A nanobody against a Bacteroides pyrophosphokinase

The target is 2-amino-4-hydroxy-6-hydroxymethyldihydropteridine pyrophosphokinase, a folate biosynthesis enzyme, from an unclassified Bacteroides. The site is mainly a surface of strands and their adjoining loops, which the nanobody meets with its CDR loops and part of its framework.

Target sequence: MHSCFICIGSNTYSEKNMELARKELQRFFPDIVFGKEVETKPLLFRKNLTPFHNQTGRFHSSQSSEEIKRTCKQIERQAGRMPEDKSKEIVKLDIDLVQYDDFILKPEDMQRPYMKG

Starting nanobody: EVQLVESGGGLVQAGGSLRLSCAASGSIFRIALTGWYRQAPGKQRVVVASILPGSWSFYSNSVKGRFTISRDNAKNTVYLQMNSLKPEDTAVYYCWLVARPHGFYWGQGTQVTVSS

This is the structural model for those sequences.
């Protein structure tokens, strides 16, 4: 069994989409434990300043990280992602596997490691 | 923008202790999975410990029972208490945090050197 940590985020239809994520993630990963849902300002967004709803999840799985990522993508698609959403900074639902045992999985949006003046 | 600043590294004899601190700027800390990884010369970096906002924690097998991770959400700070240090713990230790979709951040690192 592998220790798996995910991050869930939404800035559009957030009540509906966060609930969708929780229900589907519990169905696929029955031992999942969610952290508190928290609203934050977006970081690195310039076009869409709508606040994010954020939630972490922790579960165990015998599946590979790739199988888990595919499940997360399937759930994201249920929220109705459109091709143009990314350029408009619309995040209906993002579910990212961020840690798998002692590996931090590569983030798609790399951040600077240090403060820059 | 999120900034991470590590402190508390140094030189210590085997069997000794050190406490690392990492202060984060910005509001993202309270929602983040955060923790520490280390990188020894010539090796790949590995997660040492991680902690969720609700204080659930993960430890690599190499440090279980010797290291304790904790967080103070009011101070936006994550700590790593390192006890019973061994020469193989010698590495640069980096704090990190992740909150998707906001991003993944890590600091400059702090050197820990354990002499025999």
């Amino acid at each position: 069994m592998h220790s798996c940590f995910i991050c869930i985020g939404s800035n559009t239809y957030s009540e509906k989409n966060m609930e969708l994520a929780r229900k589907e993630l519990q169905r696929f990963f029955p031992d999942i434990v969610f952290g508190k849902e928290v609203e934050t300002k977006p970081l690195l967004f310039r076009k869409n300043l709508t606040p994010f709803h954020n939630q972490t999840g922790r579960f165990h799985s015998s599946q590979s990280s790739e199988e888990i990522k595919r499940t997360c993508k399937q759930i994201e698609r249920q929220a109705g992602r459109m091709p143009e959403d990314k350029s408009k900074e619309i995040v209906k639902l993002d579910i990212d596997l961020v840690q798998y045992d002692d590996f931090i999985l590569k983030p798609e949006d790399m951040q600077r490691p240090y403060m820059k003046g | 923008e999120v900034q991470l600043v590590e402190s508390g590294g140094g030189l210590v004899q085997a069997g000794g202790s050190l406490r690392l601190s990492c202060a984060a700027s910005g509001s993202i800390f309270r929602i983040a999975l955060t923790g520490w990884y280390r990188q020894a010369p010539g090796k790949q970096r590995v997660v040492v410990a991680s902690i969720l906002p609700g204080s659930w924690s993960f430890y690599s097998n190499s440090v279980k029972g010797r290291f304790t991770i904790s967080r103070d959400n009011a101070k936006n700070t994550v700590y790593l208490q390192m006890n019973s240090l061994k020469p193989e713990d010698t590495a640069v230790y980096y704090c990190w945090l992740v909150a998707r979709p906001h991003g993944f951040y890590w600091g400059q690192g702090t050197q820990v050197t354990v002499s025999s």

Numbering runs sequentially along each chain rather than following an antibody scheme. All structures and outcomes here are computed predictions, not measurements. Each mutant is built from and compared with the best design so far, the incumbent, and swapped residues always belong to the binder.

1. Problem: Leu33 in CDR1 rests against target Phe5. Does isoleucine in place of Leu33 strengthen the binder's hold? Solution: Yes, predicted binding strengthens, and this mutant becomes the incumbent. Ile33 keeps target Phe5 and also reaches target Cys7 and Thr56. Branching closer to the backbone may fit these strands better, though contacts shift elsewhere too.

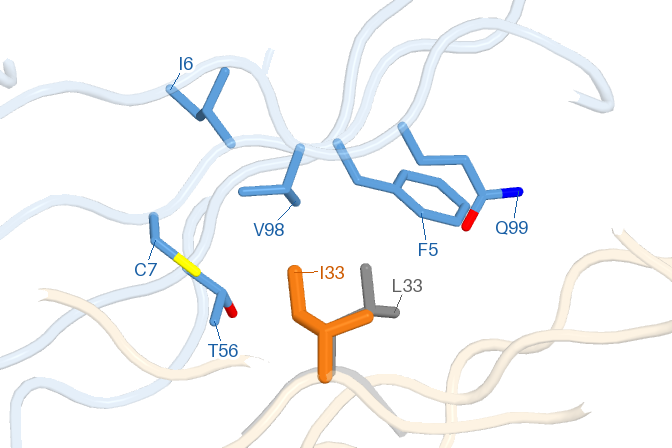
Isoleucine in place of Leu33 near target Phe5, Cys7 and Thr56, with the old side chain gray, the new one orange and target residues blue. These views use one predicted model apiece and draw its polar contacts as dashes; some don't hold up in repeat predictions, and the text doesn't count them.

2. Problem: In CDR2, Gly54 has no steady contact, while Phe58 lies against target Ser3, Phe5, Asp101 and Asp102. What happens to binding with aspartate in place of Gly54 and tyrosine in place of Phe58? Solution: It likely goes up, and both swaps join the incumbent. Tyr58 retains the ring packing and hydrogen-bonds to target Asp102; Asp54 finds no steady partner. The added hydroxyl is a plausible cause, but neither swap is tested alone.

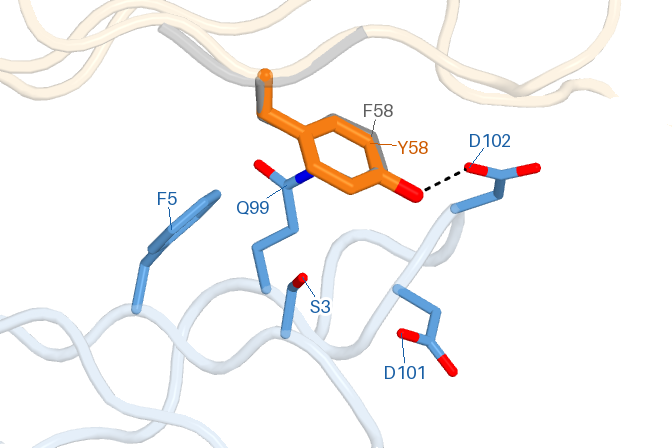
Tyrosine in place of Phe58, with target Ser3, Phe5, Asp101 and Asp102.

3. Problem: Arg100 in CDR3 forms salt bridges with target Asp94, Asp96 and Asp109. Should lysine in place of Arg100 be avoided? Solution: Not necessarily; it is predicted to be neutral, and the incumbent stays. Lys100 loses the bridges but touches target Cys7 and Asp96, and gains a backbone hydrogen bond to target Asn54. The bridges appear replaceable.

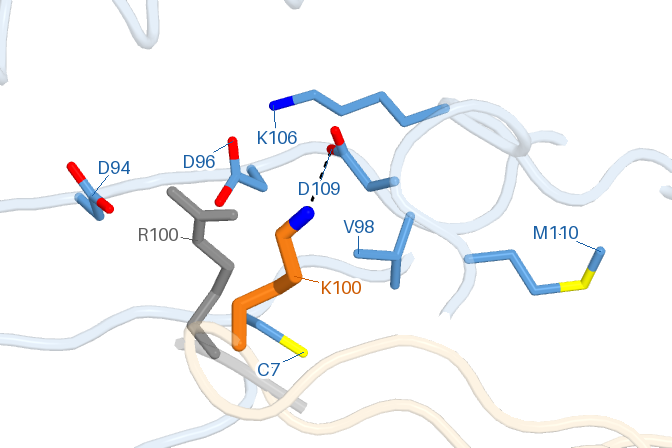
Lysine in place of Arg100, with target Cys7, Asp94, Asp96 and Asp109.

4. Problem: The binder's Val98, in CDR3, touches the target's own Val98. Would you expect threonine in place of Val98 to destabilise the complex? Solution: No, stability likely stays the same, so valine remains. Threonine makes the same contact, probably because it has nearly the same shape despite its hydroxyl.

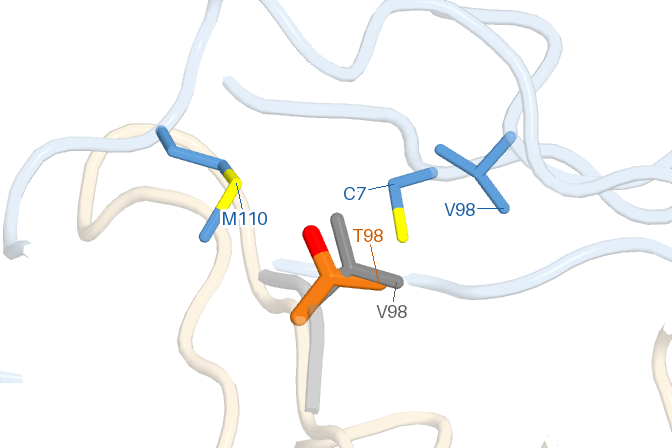
Threonine in place of binder Val98, with target Cys7, Val98 and Met110.

5. Problem: Pro53 in CDR2 sits on target Thr56, and Arg100 pairs with the target's aspartates. Does isoleucine in place of Pro53, with glutamine in place of Arg100, reduce affinity? Solution: Yes, predicted affinity falls sharply, and the mutant is dropped. The binder shifts, Ile53 only grazes target Lys36 and Thr56, and Gln100 turns to target Pro42 and Leu43. Binder Ile31 loses target Val38, Thr40 and Asn54. Proline may have been holding the loop in shape, but either swap could be responsible.

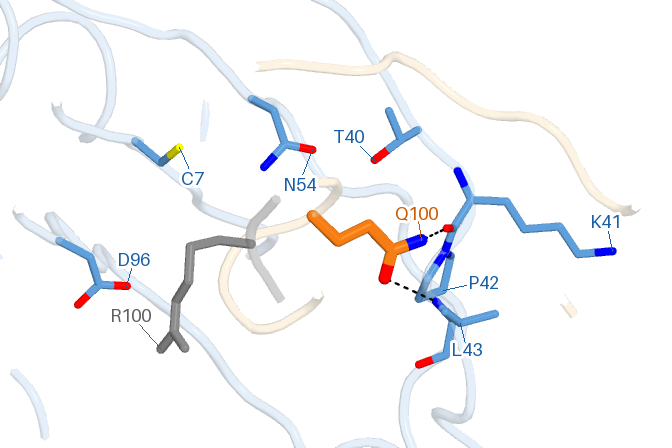
Glutamine in place of Arg100, with target Pro42, Leu43 and Asp96.

6. Problem: Arg30 in CDR1 just brushes target Val38 and Glu39, while Arg100 has its salt bridges. Does lysine in place of Arg30, with tyrosine in place of Arg100, strengthen the hold? Solution: No, predicted binding stays roughly where it was, and neither swap is kept. Lys30 has no steady contact. Tyr100 hydrogen-bonds to target Asp94 and lies against target Asp96 and Met110, perhaps making up for the lost charge.

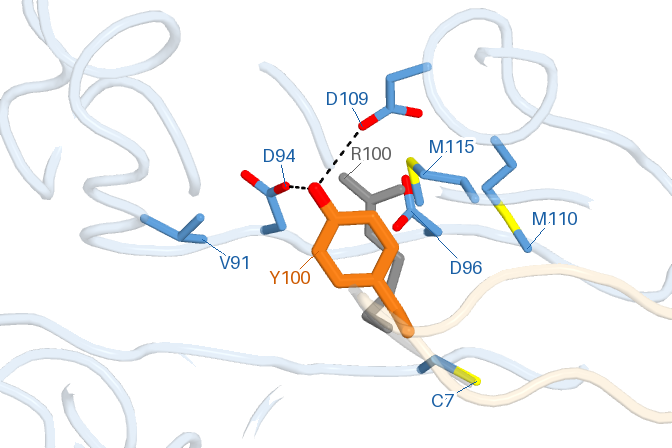
Tyrosine in place of Arg100, with target Asp94, Asp96 and Met110.

7. Problem: Ile33 nestles against target Cys7 and Thr56. What happens to binding with aspartate in place of Ile33? Solution: It likely goes down steeply, and isoleucine stays. No reliable binding arrangement emerges, so new contacts cannot be read. Burying a negative charge against this largely nonpolar patch is probably costly.

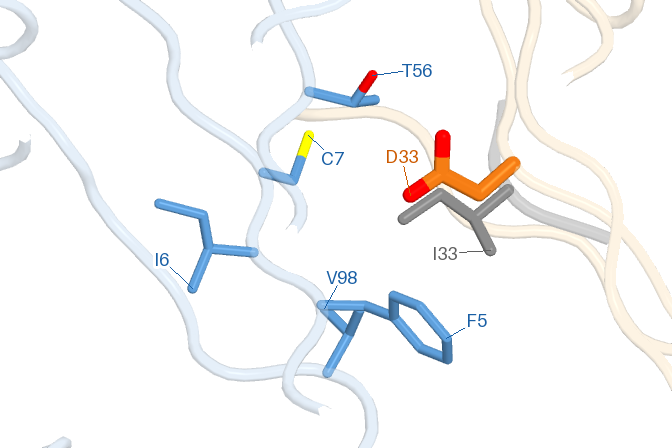
Aspartate in place of Ile33, with target Phe5, Cys7 and Thr56.

8. Problem: Trp56 in CDR2 lies against target Phe5 and Arg58. Should serine in place of Trp56 be avoided? Solution: Yes, predicted binding drops, and the incumbent stands. Ser56 hydrogen-bonds to target Arg58 but cannot reach target Phe5. A small polar group seems a poor trade for a broad ring that covers both.

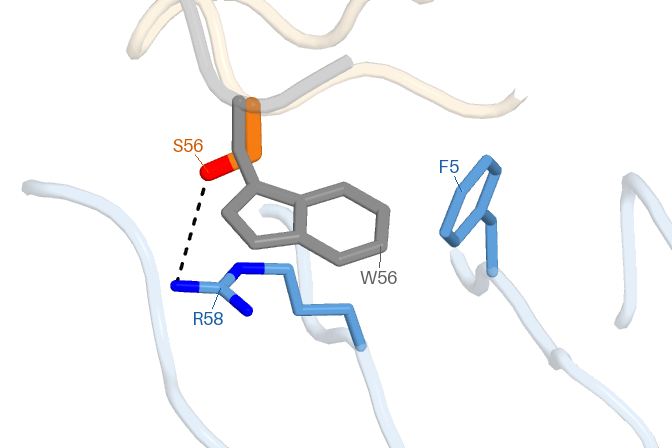
Serine in place of Trp56, with target Phe5 and Arg58.

9. Problem: Tyr58 meets target Ser3, Phe5, Asp101 and Asp102; Phe104 in CDR3 meets target Ile104, Lys106 and Met110. Would you expect glycine in place of Tyr58, with leucine in place of Phe104, to destabilise the complex? Solution: Yes, the complex is likely destabilised, and the mutant is set aside. The binder repositions, leaving Gly58 scarcely touching target Ile104 and Leu104 against target Pro107 and Gln111. Framework Val47 loses its backbone hydrogen bond to target Asp102. Removing the tyrosine may loosen this edge, though the swaps cannot be separated.

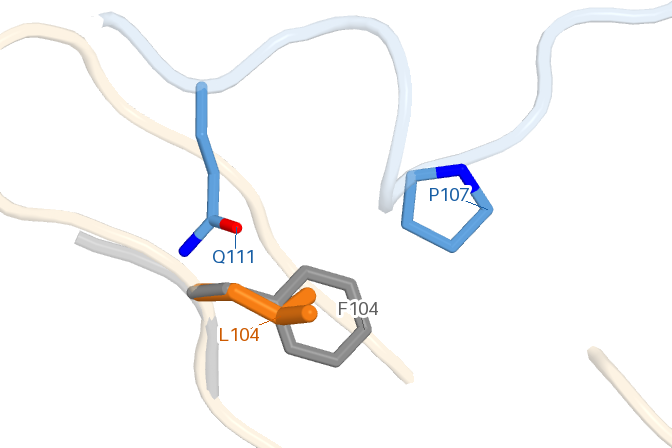
Leucine in place of Phe104 near target Pro107 and Gln111, with the earlier binder superimposed on the mutant's pose.

10. Problem: Ile33 contacts target Cys7 and Thr56, and Tyr105 in CDR3 contacts target Arg112. Does leucine in place of Ile33, with serine in place of Tyr105, reduce affinity? Solution: No, predicted affinity seems steady, and the incumbent is unchanged. The pose moves, Leu33 returns to target Phe5, and Ser105 skims target Met115. The contacts do not explain why leucine costs nothing apparent here; isoleucine's earlier advantage may depend on the surrounding residues.

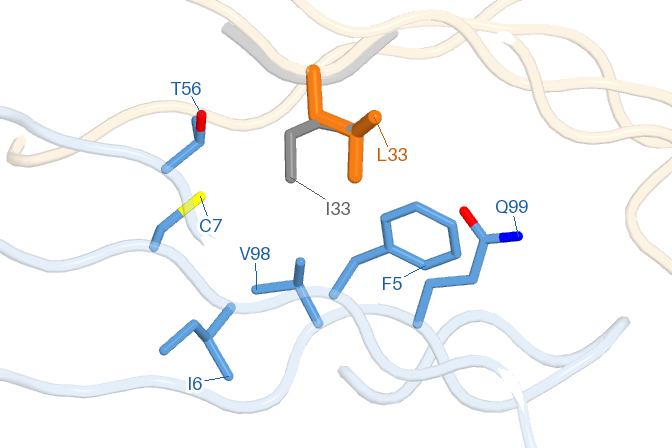
Leucine in place of Ile33, with target Phe5, Cys7 and Thr56.

11. Problem: His102 in CDR3 leans on target Leu43. Does asparagine in place of His102 strengthen the hold? Solution: No, predicted binding is about level, so histidine remains. Asn102 keeps the contact and hydrogen-bonds to the backbone of target Leu43. Histidine makes that bond in some other models, so the two may serve much the same role.

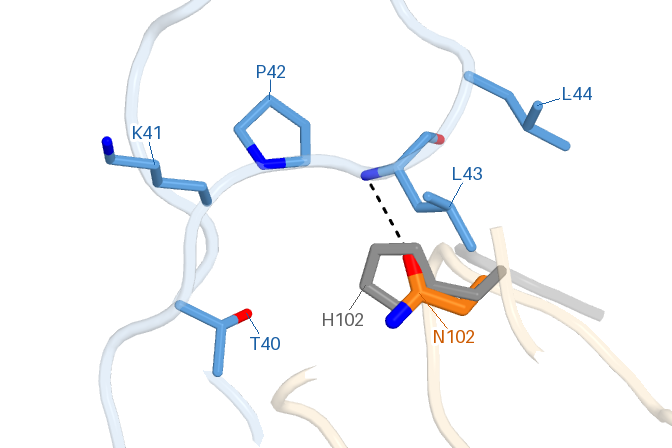
Asparagine in place of His102, with target Pro42, Leu43 and Leu44.

12. Problem: Phe104 touches target Ile104, Lys106 and Met110. What happens to binding with tryptophan in place of Phe104? Solution: It likely stays put, and the swap is not adopted. The larger ring keeps those partners and adds target Val98, Leu105 and Pro107. There seems to be room for it, but the contacts leave the lack of gain unexplained.

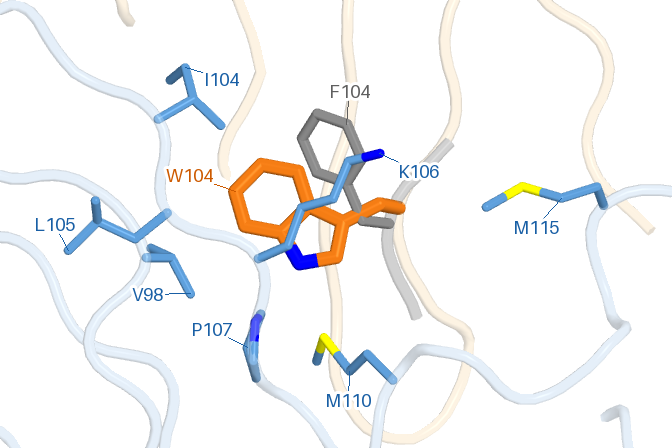
Tryptophan in place of Phe104, with target Val98, Ile104, Leu105, Lys106, Pro107 and Met110.

13. Problem: Ile33 rests on target Cys7 and Thr56, while Tyr58 covers target Ser3, Phe5 and Asp101 and bonds to target Asp102. Should threonine in place of Ile33, with serine in place of Tyr58, be avoided? Solution: Yes, predicted binding drops heavily, and the incumbent stays. The model cannot place this mutant with confidence. Both swaps trade nonpolar bulk for a small hydroxyl-bearing side chain, which probably undermines packing, though each one's share is unknown.

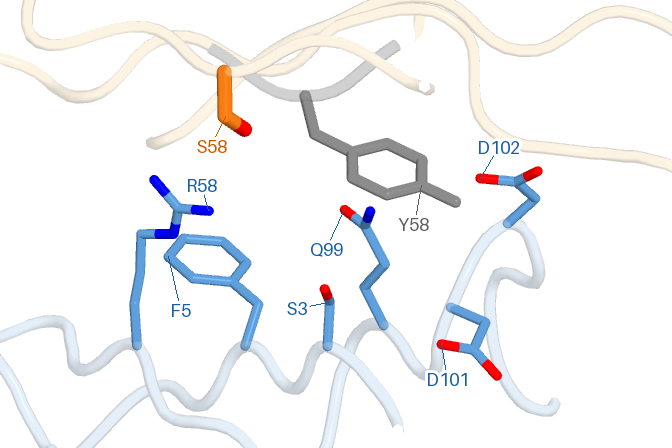
Serine in place of Tyr58, with target Ser3, Phe5, Asp101 and Asp102.

14. Problem: Arg100 bridges to target Asp94, Asp96 and Asp109. Would you expect tyrosine in place of Arg100, on its own, to destabilise the complex? Solution: No, stability likely stays the same, and arginine is retained. Tyr100 touches target Phe52 and Met110, hydrogen-bonds to target Asp94, and makes a backbone hydrogen bond to target Asn54. Positive charge thus appears optional when other contacts substitute.

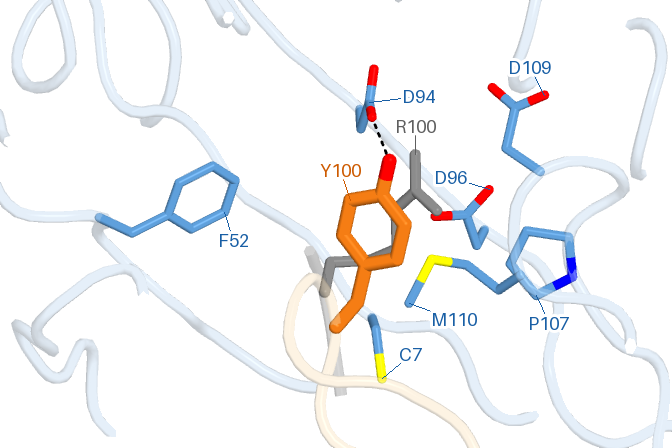
Tyrosine in place of Arg100, with target Phe52, Asp94, Asp96 and Met110.

15. Problem: In CDR2, Ser50 hydrogen-bonds to target Gln99, and Leu52 touches target Phe5 and Arg58. Does tryptophan in place of Ser50, with glutamine in place of Leu52, reduce affinity? Solution: Yes, predicted affinity decreases greatly, and both swaps are discarded. Trp50 still bonds to target Gln99 and reaches target Phe5, while Gln52 bonds to target Thr56. However, the binder moves, pulling its Trp56 off target Phe5 and its Pro53 off target Thr56. Crowding at 50, polarity at 52 or both may be to blame.

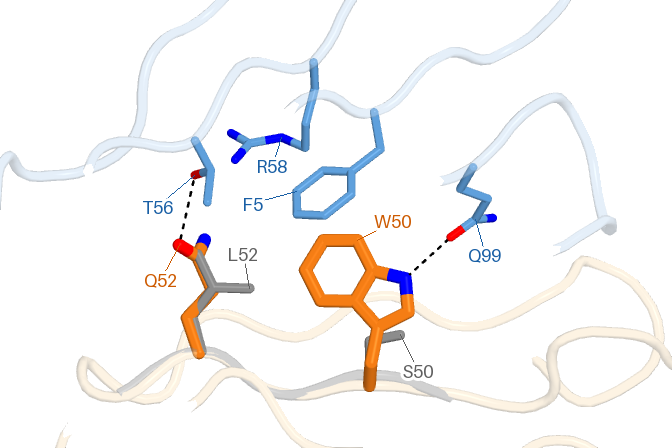
Tryptophan in place of Ser50 and glutamine in place of Leu52 near target Phe5, Thr56, Arg58 and Gln99, with the earlier binder superimposed on the mutant's pose.

16. Problem: Leu52 sits against target Phe5 and Arg58. Does phenylalanine in place of Leu52 strengthen the hold? Solution: Yes, predicted binding strengthens, and this mutant becomes the incumbent. The binder's Phe52 keeps both partners and adds target Thr56, while its His102 gains a hydrogen bond to the backbone of target Leu43. A broad, flat ring probably covers these strands more fully than leucine.

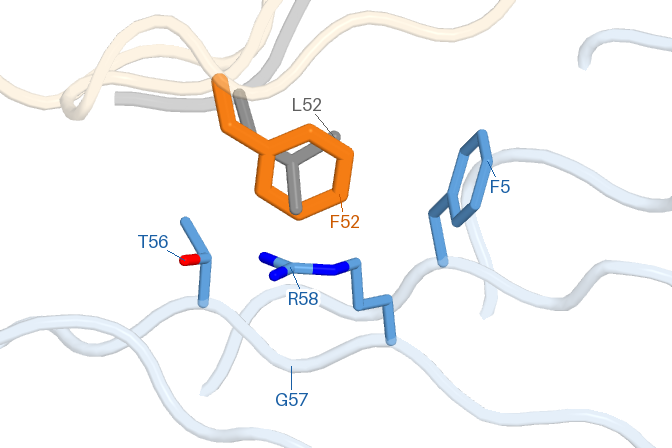
Phenylalanine in place of Leu52, with target Phe5, Thr56 and Arg58.

That last mutant is the best overall, carrying Ile33, Phe52, Asp54 and Tyr58. Its interface is modelled with confidence, and its predicted binding is far better than the starting nanobody's.

Final nanobody: EVQLVESGGGLVQAGGSLRLSCAASGSIFRIAITGWYRQAPGKQRVVVASIFPDSWSYYSNSVKGRFTISRDNAKNTVYLQMNSLKPEDTAVYYCWLVARPHGFYWGQGTQVTVSS

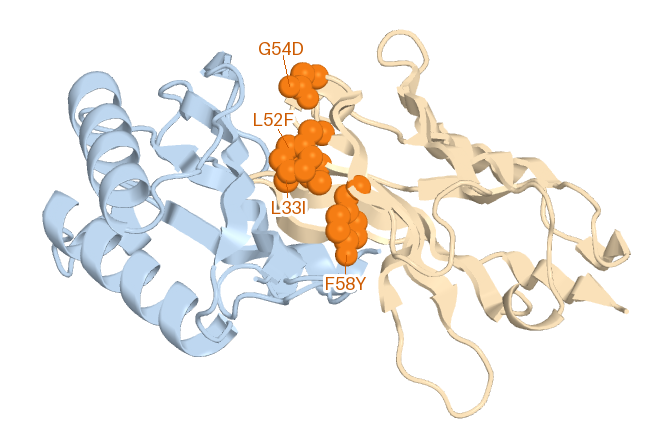
The whole final complex, with the target pale blue, the binder pale orange and side chains that differ from the start shown as orange spheres.

The predictions favor nonpolar and aromatic cover over the strands bearing target Phe5, Thr56 and Arg58. On the binder, that means isoleucine at 33 (leucine may also serve), phenylalanine at 52, tryptophan at 56, and tyrosine at 58, whose hydroxyl reaches target Asp102. Supporting contacts come from binder Ile31 on target Val38, Thr40 and Asn54, binder Val47 bonded to the backbone of target Asp102, and binder Ser50 bonded to target Gln99.

CDR3 looks more forgiving, accepting valine or threonine at 98, arginine, lysine or tyrosine at 100, histidine or asparagine at 102, and phenylalanine or tryptophan at 104. The clearest things to avoid are aspartate at 33 and serine at 56. Paired swaps also counsel against shrinking Tyr58, replacing Pro53, enlarging Ser50 or making 52 polar, though none of these is tested alone.